The target is an ASCH domain-containing protein: MRALALWPIYATAVAVGDKKIEYRTWKTPYRGDILICATAKNQGKDLPRSMAICIVELYDIKPNKREAGLYDWHLRNVRLIEPFETKCKLNLYNLDCEPKIVDIHDADDIADYWESLGIIDLSDYREE

The starting antibody Fv, numbered sequentially along each chain (H: for heavy, L: for light, with target residues unprefixed): VH: EVQLQQSGPELVKPGASVKVSCKASGYTFTIYLMYWVKQSHGKSLEWIGYIQPGNGDTSYNQKFKGKATLTVDKSSSTAFMHLNSLTSEDSAVYYCARWEVKNGTLFYYWGQGTSVTVSS VL: DIVLTQSPASLAVSLGQRATISCKASQSLSSRERKRFNWYQQKPGQPPKLLIYAVSNLQSAIPARFSGSGSGTDFTLNIHPVQEEDAATYYCQQRVSGRWTFGGGTKLEIK

This is the structural model for those sequences.
């Protein structure tokens, strides 16, 4: 399966359906499913890291209108998976896996799901 | 169907140890946290700690550090709680429990409870 | 951590009347903390049974005579009309990242 590494905050944004465009300085002829992997970067206890967390469809790549050499990777059809630990690699890479789809779509339910697995900690999170 | 089946009642002497088991079925044991909860007679519930069965990581309520030790046997899908140096204050019903979100709905699953009686 | 204080410790209510049970948090609960605020019913010799999750949402198969409300520090479980089978102890709970905080409980008796 093709995989793409994102920082935990961006990977989470894809998983909850908030992030629909990924920005890269490179492009690919590939179109189809991408496994989204959160890197090991520590951006807080409330974000998954070092884990594959969802599948998303890369359906189009367009040149960015504001910055030459930048490309907009258009994403849709997010599907949450049972998360699993993985080491992220650069660029679009292949990972041998058979992810199990989980039918959860609401951001708060996704957070509850991850907490029930022990992969995030919401104890200090304060929403204003 | 998710089921948590706990070991039977224990009558033990002060200073002894006890090991309570919780056998899980109906789900993938290794992916969900397993919680342990104490309830003394006529008292409220107190969480003891939890364990991630897939990697063995534990977290304990400070009150129970040194008293309780949580382990798992992945091959039998069984969680264990070991209580040491028992006193009358350890006499309680002990529960294992887990929870999940399923189809947007929150579910909690409790074992039937294990009575531990420390008798002088 | 958050401390939950229930009141009253016990109450006796006539059949068909309203029972009101209060739970006060030691600090104001955020939106995510309220989503993780629950009510349980426990009868003797049984494990706790989830009644209400996320302050006000009835769990599957729980009768509509149970209701939850609250915000900030003050949360309430109402039972109206009280029936004979409602004789039990009721607990509020806040779940914070695997750490479960329970109120002291409220014993409901039917007069």
């Amino acid at each position: 399966m093709r995989a793409l590494a994102l920082w935990p905050i961006y990977a989470t944004a894809v998983a909850v359906g908030d992030k629909k465009i990924e920005y890269r300085t490179w492009k690919t002829p590939y179109r189809g499913d991408i496994l989204i992997c959160a890197t090991a970067k520590n951006q807080g206890k409330d974000l998954p890291r070092s884990m594959a967390i969802c599948i998303v469809e890369l359906y189009d790549i367009k040149p960015n209108k504001r910055e030459a050499g930048l490309y907009d990777w258009h994403l849709r059809n997010v599907r949450l998976i049972e998360p699993f630990e993985t080491k992220c690699k650069l660029n679009l890479y292949n990972l041998d896996c058979e992810p199990k789809i989980v039918d959860i779509h609401d951001a708060d339910d996704i957070a509850d799901y991850w907490e029930s697995l022990g992969i995030i900690d919401l104890s200090d999170y304060r929403e204003e | 169907e998710v089921q948590l089946q706990q070991s039977g009642p224990e009558l033990v002497k002060p200073g002894a140890s006890v090991k309570v088991s919780c056998k899980a079925s109906g789900y993938t044991f290794t992916i969900y946290l397993m919680y342990w909860v104490k309830q003394s007679h006529g008292k409220s519930l107190e969480w003891i700690g939890y364990i991630q069965p897939g990697n063995g990581d534990t977290s304990y309520n400070q009150k129970f550090k040194g008293k309780a030790t949580l382990t798992v046997d992945k091959s039998s899908s069984t969680a264990f709680m070991h209580l040491n140096s028992l006193t009358s204050e350890d006499s309680a019903v002990y529960y294992c429990a887990r929870w999940e979100v399923k189809n947007g709905t929150l579910f909690y699953y409790w074992g039937q409870g294990t009575s531990v009686t420390v008798s002088s | 951590d958050i401390v939950l204080t229930q009141s009253p410790a016990s109450l006796a209510v006539s059949l068909g009347q309203r029972a009101t049970i209060s739970c006060k948090a030691s600090q104001s609960l955020s939106s995510r903390e309220r989503k993780r605020f629950n009510w349980y019913q426990q009868k003797p010799g049984q494990p706790p049974k989830l009644l209400i999750y996320a302050v006000s949402n009835l769990q599957s198969a729980i009768p509509a005579r149970f209701s939850g409300s609250g915000s900030g520090t003050d949360f309430t479980l109402n039972i109206h009309p009280v029936q004979e089978e409602d004789a039990a102890t009721y607990y509020c709970q806040q779940r914070v990242s695997g750490r479960w905080t329970f109120g002291g409980g409220t014993k409901l008796e039917i007069k």

Every structure and binding outcome here comes from computation rather than experiment.

Q: In your opinion, does L:S30P push the predicted affinity up or down?

A: Down, so the starting design remains the template, the best design so far and the base for each mutant. L:S30, in CDR-L1, only grazes E127. Proline restricts the backbone and may distort the loop, but the mutant cannot be placed reliably on the target, so the cause is uncertain.

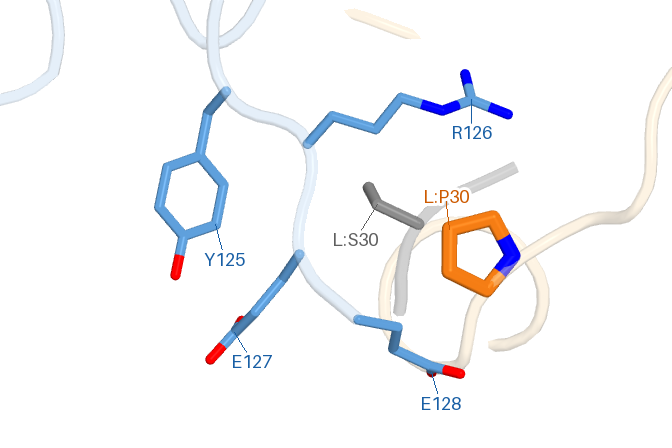
L:S30P near target Y125, R126, E127 and E128, with the old side chain gray, the new one orange and target residues blue. These views use one predicted model apiece and draw its polar contacts as dashes; the text follows the consensus of the predictions, so the two can differ.

Q: Do H:L33S, L:S28Y and L:R32T together favour or disfavour binding?

A: They are predicted to disfavour it, and are dropped. In the template, H:L33 of CDR-H1 rests against L117 and G118 and shares a backbone hydrogen bond with S116. In CDR-L1, the L:S28 backbone bonds to R126, and L:R32 leans on Y125. The mutant has no dependable pose. Serine plausibly removes useful hydrophobic bulk, though any of these changes could be responsible.

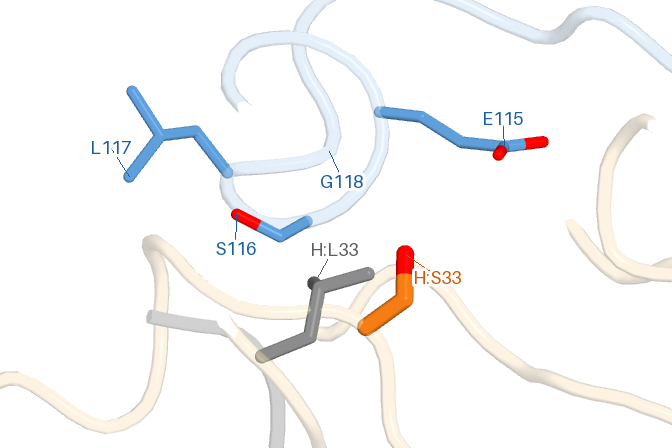
H:L33S beside target E115, S116, L117 and G118.

Q: If you tried H:I31N, L:S28W, L:S30A and L:G98D, what would you anticipate?

A: A decline in modelled binding, so the template stays. H:I31 lies against E82 and L117, and polar asparagine may suit that leucine poorly. L:G98, in CDR-L3, skims E115, which could repel an aspartate. The CDR-L1 changes fall beside R126 and E127. With no trustworthy structure for the mutant, these explanations are guesses.

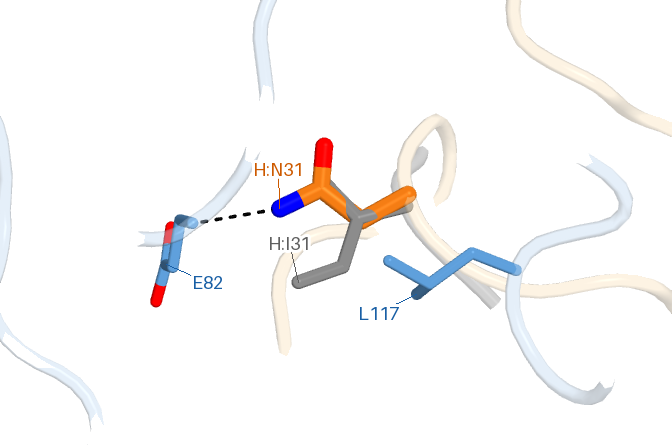
H:I31N with target E82 and L117.

Q: Would you expect H:Y32I, L:S30R, L:R32K and L:R36L to move affinity up or down?

A: Down, by prediction, and none is kept. H:Y32 nestles against Y113, S116 and L117, while L:R36 forms salt bridges with D112 and E115. Isoleucine lacks the broad ring and leucine lacks the charge, so both may loosen the hold on this helical stretch. The mutant's placement is unresolved, however, and the changes near E127 and Y125 may also matter.

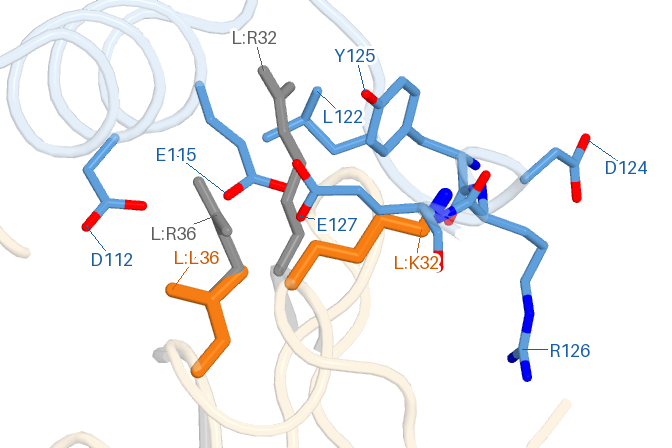
L:R32K and L:R36L, laid onto the template's pose, with target residues including D112, E115 and Y125.

Q: Does H:I31L help or hinder binding?

A: It is predicted to help, and this mutant becomes the template. Leucine touches E82 and L117 just as isoleucine does. Elsewhere, H:L33 gains packing against S116, and L:K35 gains a salt bridge with D108. Leucine stays hydrophobic but branches farther from the backbone, which may let the interface settle more comfortably.

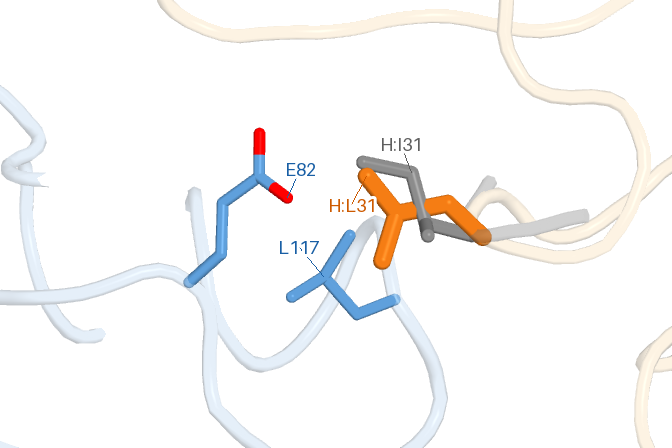
H:I31L with target E82 and L117.

Q: What outcome would you anticipate from H:D57G, L:E33Q and L:K35R?

A: A computed improvement, and all are carried forward. In CDR-L1, L:K35 pairs with D106 and D108. Arginine still lies against D108 but pairs with D109 and D112 instead. Position H:57, in CDR-H2, has no lasting contact before or after. L:E33 has none in this template, and glutamine only brushes E127. Removing acidic side chains may suit such an acidic site, but no change can be credited alone. The gain comes even though L:S97 loses its packing against S123.

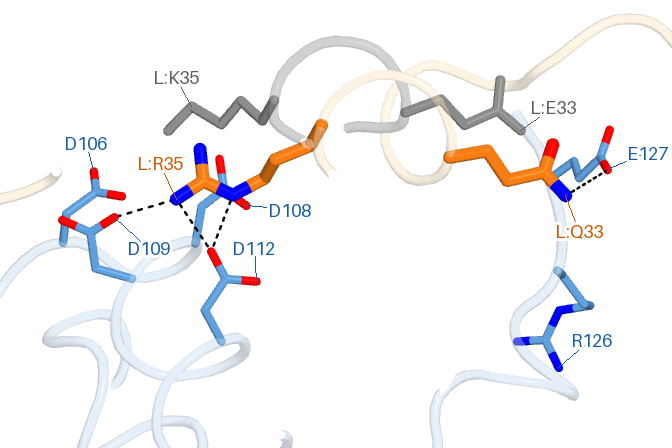
L:K35R and L:E33Q with target D106, D108, D109, D112, R126 and E127.

Q: Which way do you think H:G104S and L:R99Y push affinity?

A: Up, in the model, and both join the template. H:G104, in CDR-H3, hardly reaches D109, whereas serine hydrogen-bonds to it. Neither residue at L:99 holds a steady contact. The new bond is the likelier explanation, although serine is not tested alone.

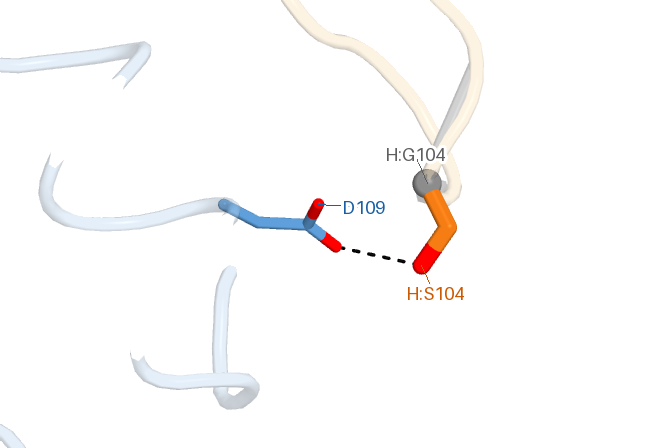
H:G104S beside target D109.

Q: Is H:Q52I favourable or unfavourable for binding?

A: Strongly unfavourable, by prediction, so glutamine stays. This CDR-H2 residue lightly touches L117, and isoleucine lightly touches G118. Such faint contacts do not explain so large a drop. One possibility is that the target backbone here prefers a neighbour able to hydrogen-bond.

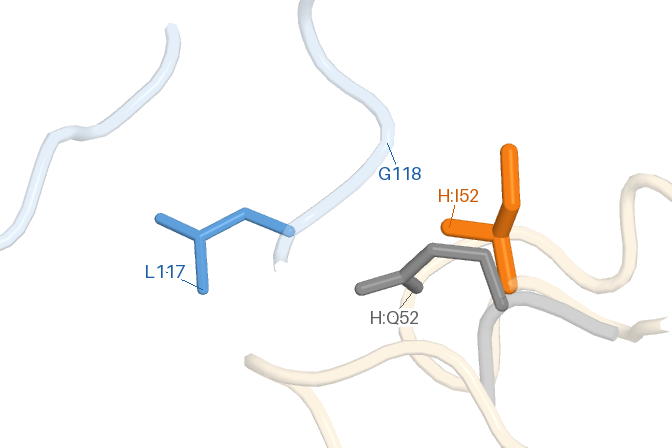
H:Q52I next to target L117 and G118.

Q: Suppose you tried H:T105R, H:L106I, L:V55A and L:Y99R. What would happen to binding?

A: It is predicted to improve, and the template takes all of them, restoring arginine at L:99. In CDR-H3, either residue at H:106 just grazes D112, and the other positions have no persistent contact before or after. Direct contacts leave the gain unexplained, though added positive charge might attract the acidic surface from a distance.

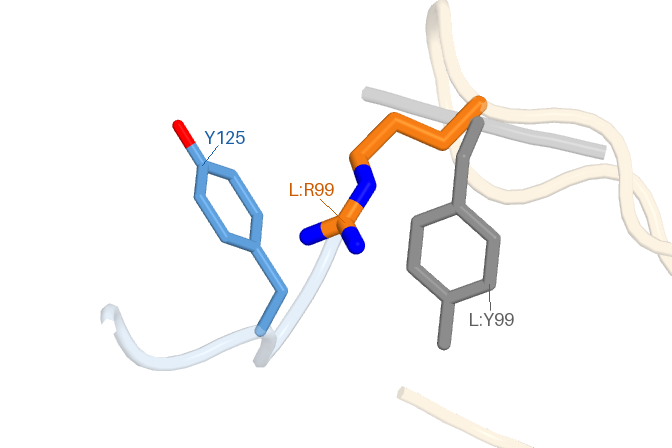
L:Y99R with target Y125.

Q: In your view, do L:R35Y and L:S97N raise or lower affinity?

A: They lower predicted affinity sharply, and are discarded. Tyrosine at L:35 stays against D108 and hydrogen-bonds to D109, but gives up the salt bridges with D109 and D112. L:S97, in CDR-L3, hydrogen-bonds with E115, D121 and the backbone of L122 and S123, whereas asparagine merely rests on E115. A new salt bridge from L:R36 to D108 apparently cannot compensate. Either change could account for the drop.

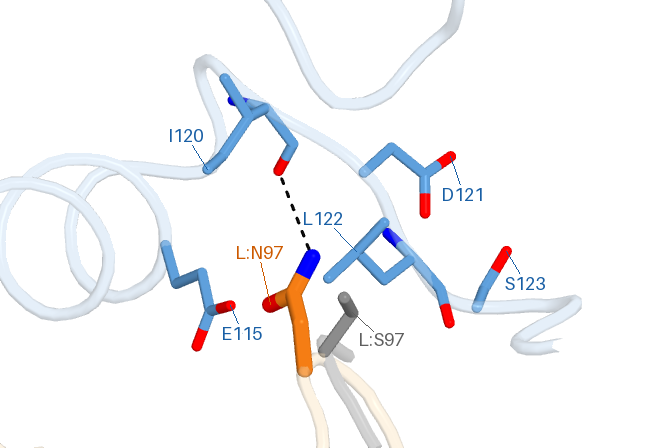
L:S97N among target E115, I120, D121, L122 and S123.

Q: Do L:S31P, L:R95G and L:S97H work for or against binding?

A: For it, as computed, and this mutant becomes the template. Glycine at L:95 loses the salt bridge with E115, and histidine at L:97 reduces serine's network to hydrogen bonding with D121. Position L:31 has no regular contact either way. Meanwhile, L:R32 gains a salt bridge with D112. Proline and glycine may reshape the light-chain loops to allow that pairing, but the contacts, mostly losses, explain the gain poorly.

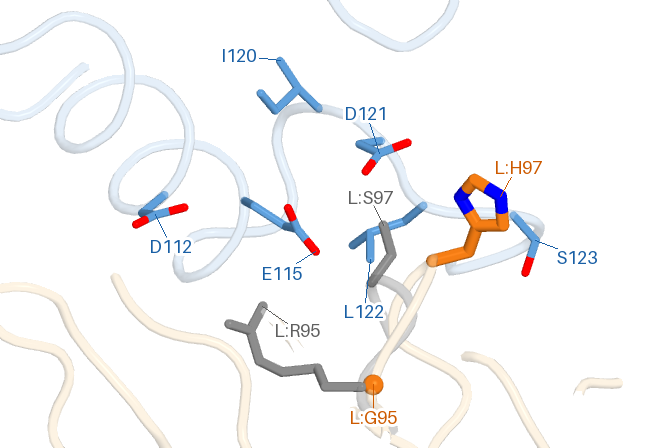
L:S97H and L:R95G with target residues including D112, E115 and D121.

Q: What would you expect if you tried H:G56R, L:R32K and L:G98Y?

A: A steep decline in predicted binding, leaving the template as it is. Lysine at L:32 lies against Y125 instead of pairing with D112. Tyrosine at L:98, where glycine has no stable contact, bonds to the backbone of E115 and I120 and presses on G118, I120 and D121. Position H:56 stays unengaged. The pose shifts, H:Q52 loses the hydrogen bond it makes in this template to the L117 backbone, and H:V101 leaves D109. The bulky tyrosine may win its contacts by displacing more useful ones.

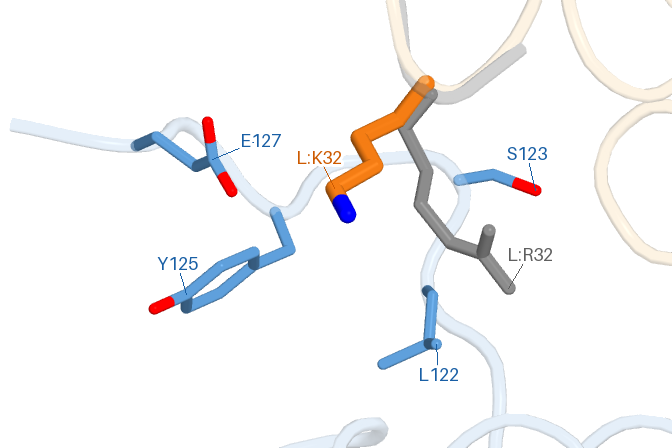
L:R32K, with the template laid onto the mutant's pose, near target L122, S123, Y125 and E127.

Q: Would you say H:L31Y, H:L33F and L:G98Q send affinity up or down?

A: Far down, in the prediction, and none is adopted. Tyrosine at H:31 only skims E82, S116 and L117. Phenylalanine at H:33 still covers L117 and G118 but loses the backbone bond with S116. H:Y32 also parts from Y113, H:W99 from D112, and H:Q52 from the L117 backbone. In return, glutamine at L:98 bonds to the E115 backbone, H:V101 meets I104, and L:R36 packs against D112. The rings may be too large for this patch, though the glutamine could share the blame.

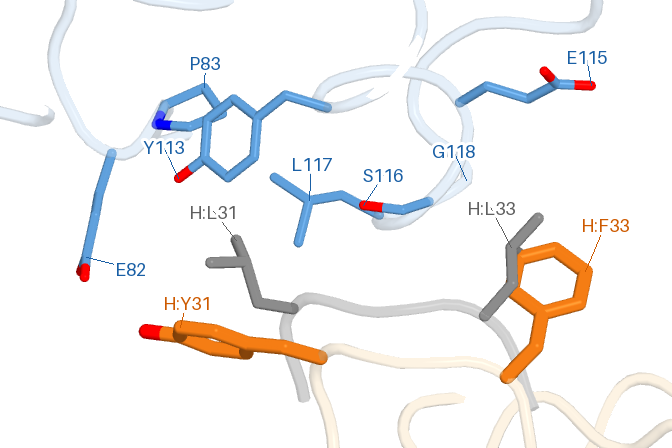
H:L33F and H:L31Y with target residues including E82, Y113, S116, L117 and G118.

Q: Does H:G57Y favour or disfavour binding?

A: It is predicted to do neither, so the template keeps glycine. Glycine makes no sustained contact, and tyrosine scarcely reaches D124, suggesting that the extra bulk sits too far out to matter.

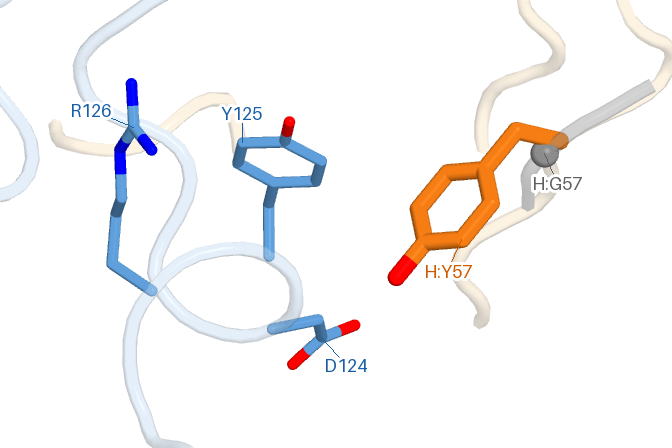
H:G57Y near target D124, Y125 and R126.

Q: Which design comes out best?

A: It carries H:I31L, H:D57G, H:G104S, H:T105R, H:L106I, L:S31P, L:E33Q, L:K35R, L:V55A, L:R95G and L:S97H. Its interface is modelled with confidence, and its predicted binding is far better than the starting design's.

Its sequence is: VH: EVQLQQSGPELVKPGASVKVSCKASGYTFTLYLMYWVKQSHGKSLEWIGYIQPGNGGTSYNQKFKGKATLTVDKSSSTAFMHLNSLTSEDSAVYYCARWEVKNSRIFYYWGQGTSVTVSS VL: DIVLTQSPASLAVSLGQRATISCKASQSLSPRQRRRFNWYQQKPGQPPKLLIYAASNLQSAIPARFSGSGSGTDFTLNIHPVQEEDAATYYCQQGVHGRWTFGGGTKLEIK

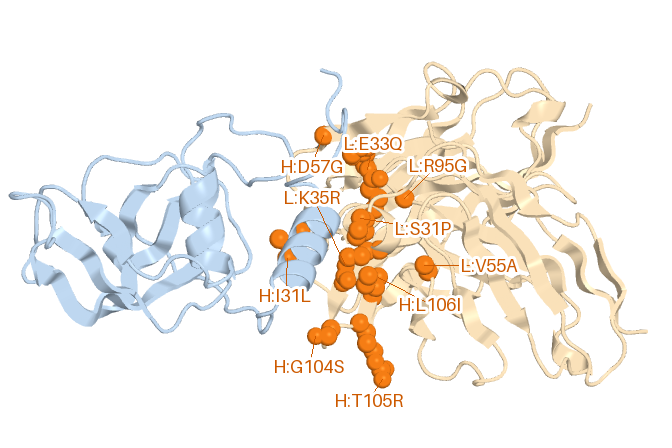
The whole final complex, with the target pale blue, the binder pale orange and side chains that differ from the start as orange spheres.

Q: What does this target want from a binder?

A: The predictions favour positive charge facing the acidic helical surface. Arginines at L:32, L:35 and L:36 collectively pair with D109, D112 and E115. Alongside them, H:Y32, H:W99 and H:V101 supply aromatic and hydrophobic packing from D109 to L117, while leucines at H:31 and H:33 meet L117. Polar residues complete the site, with H:Q52 bonding to the L117 backbone, H:S104 to D109 and L:H97 to D121.

The predictions argue against isoleucine at H:52. Less certainly, since these changes come only in combinations, they also disfavour polar or aromatic replacements at H:31 and H:33, removing the H:Y32 ring, replacing those CDR-L1 arginines, and adding a side chain at L:G98. Proline depends on position: it is disfavoured at L:30 but belongs to an improved mutant at L:31. New contacts appear to be a poor trade when they disturb the hold on the helical stretch.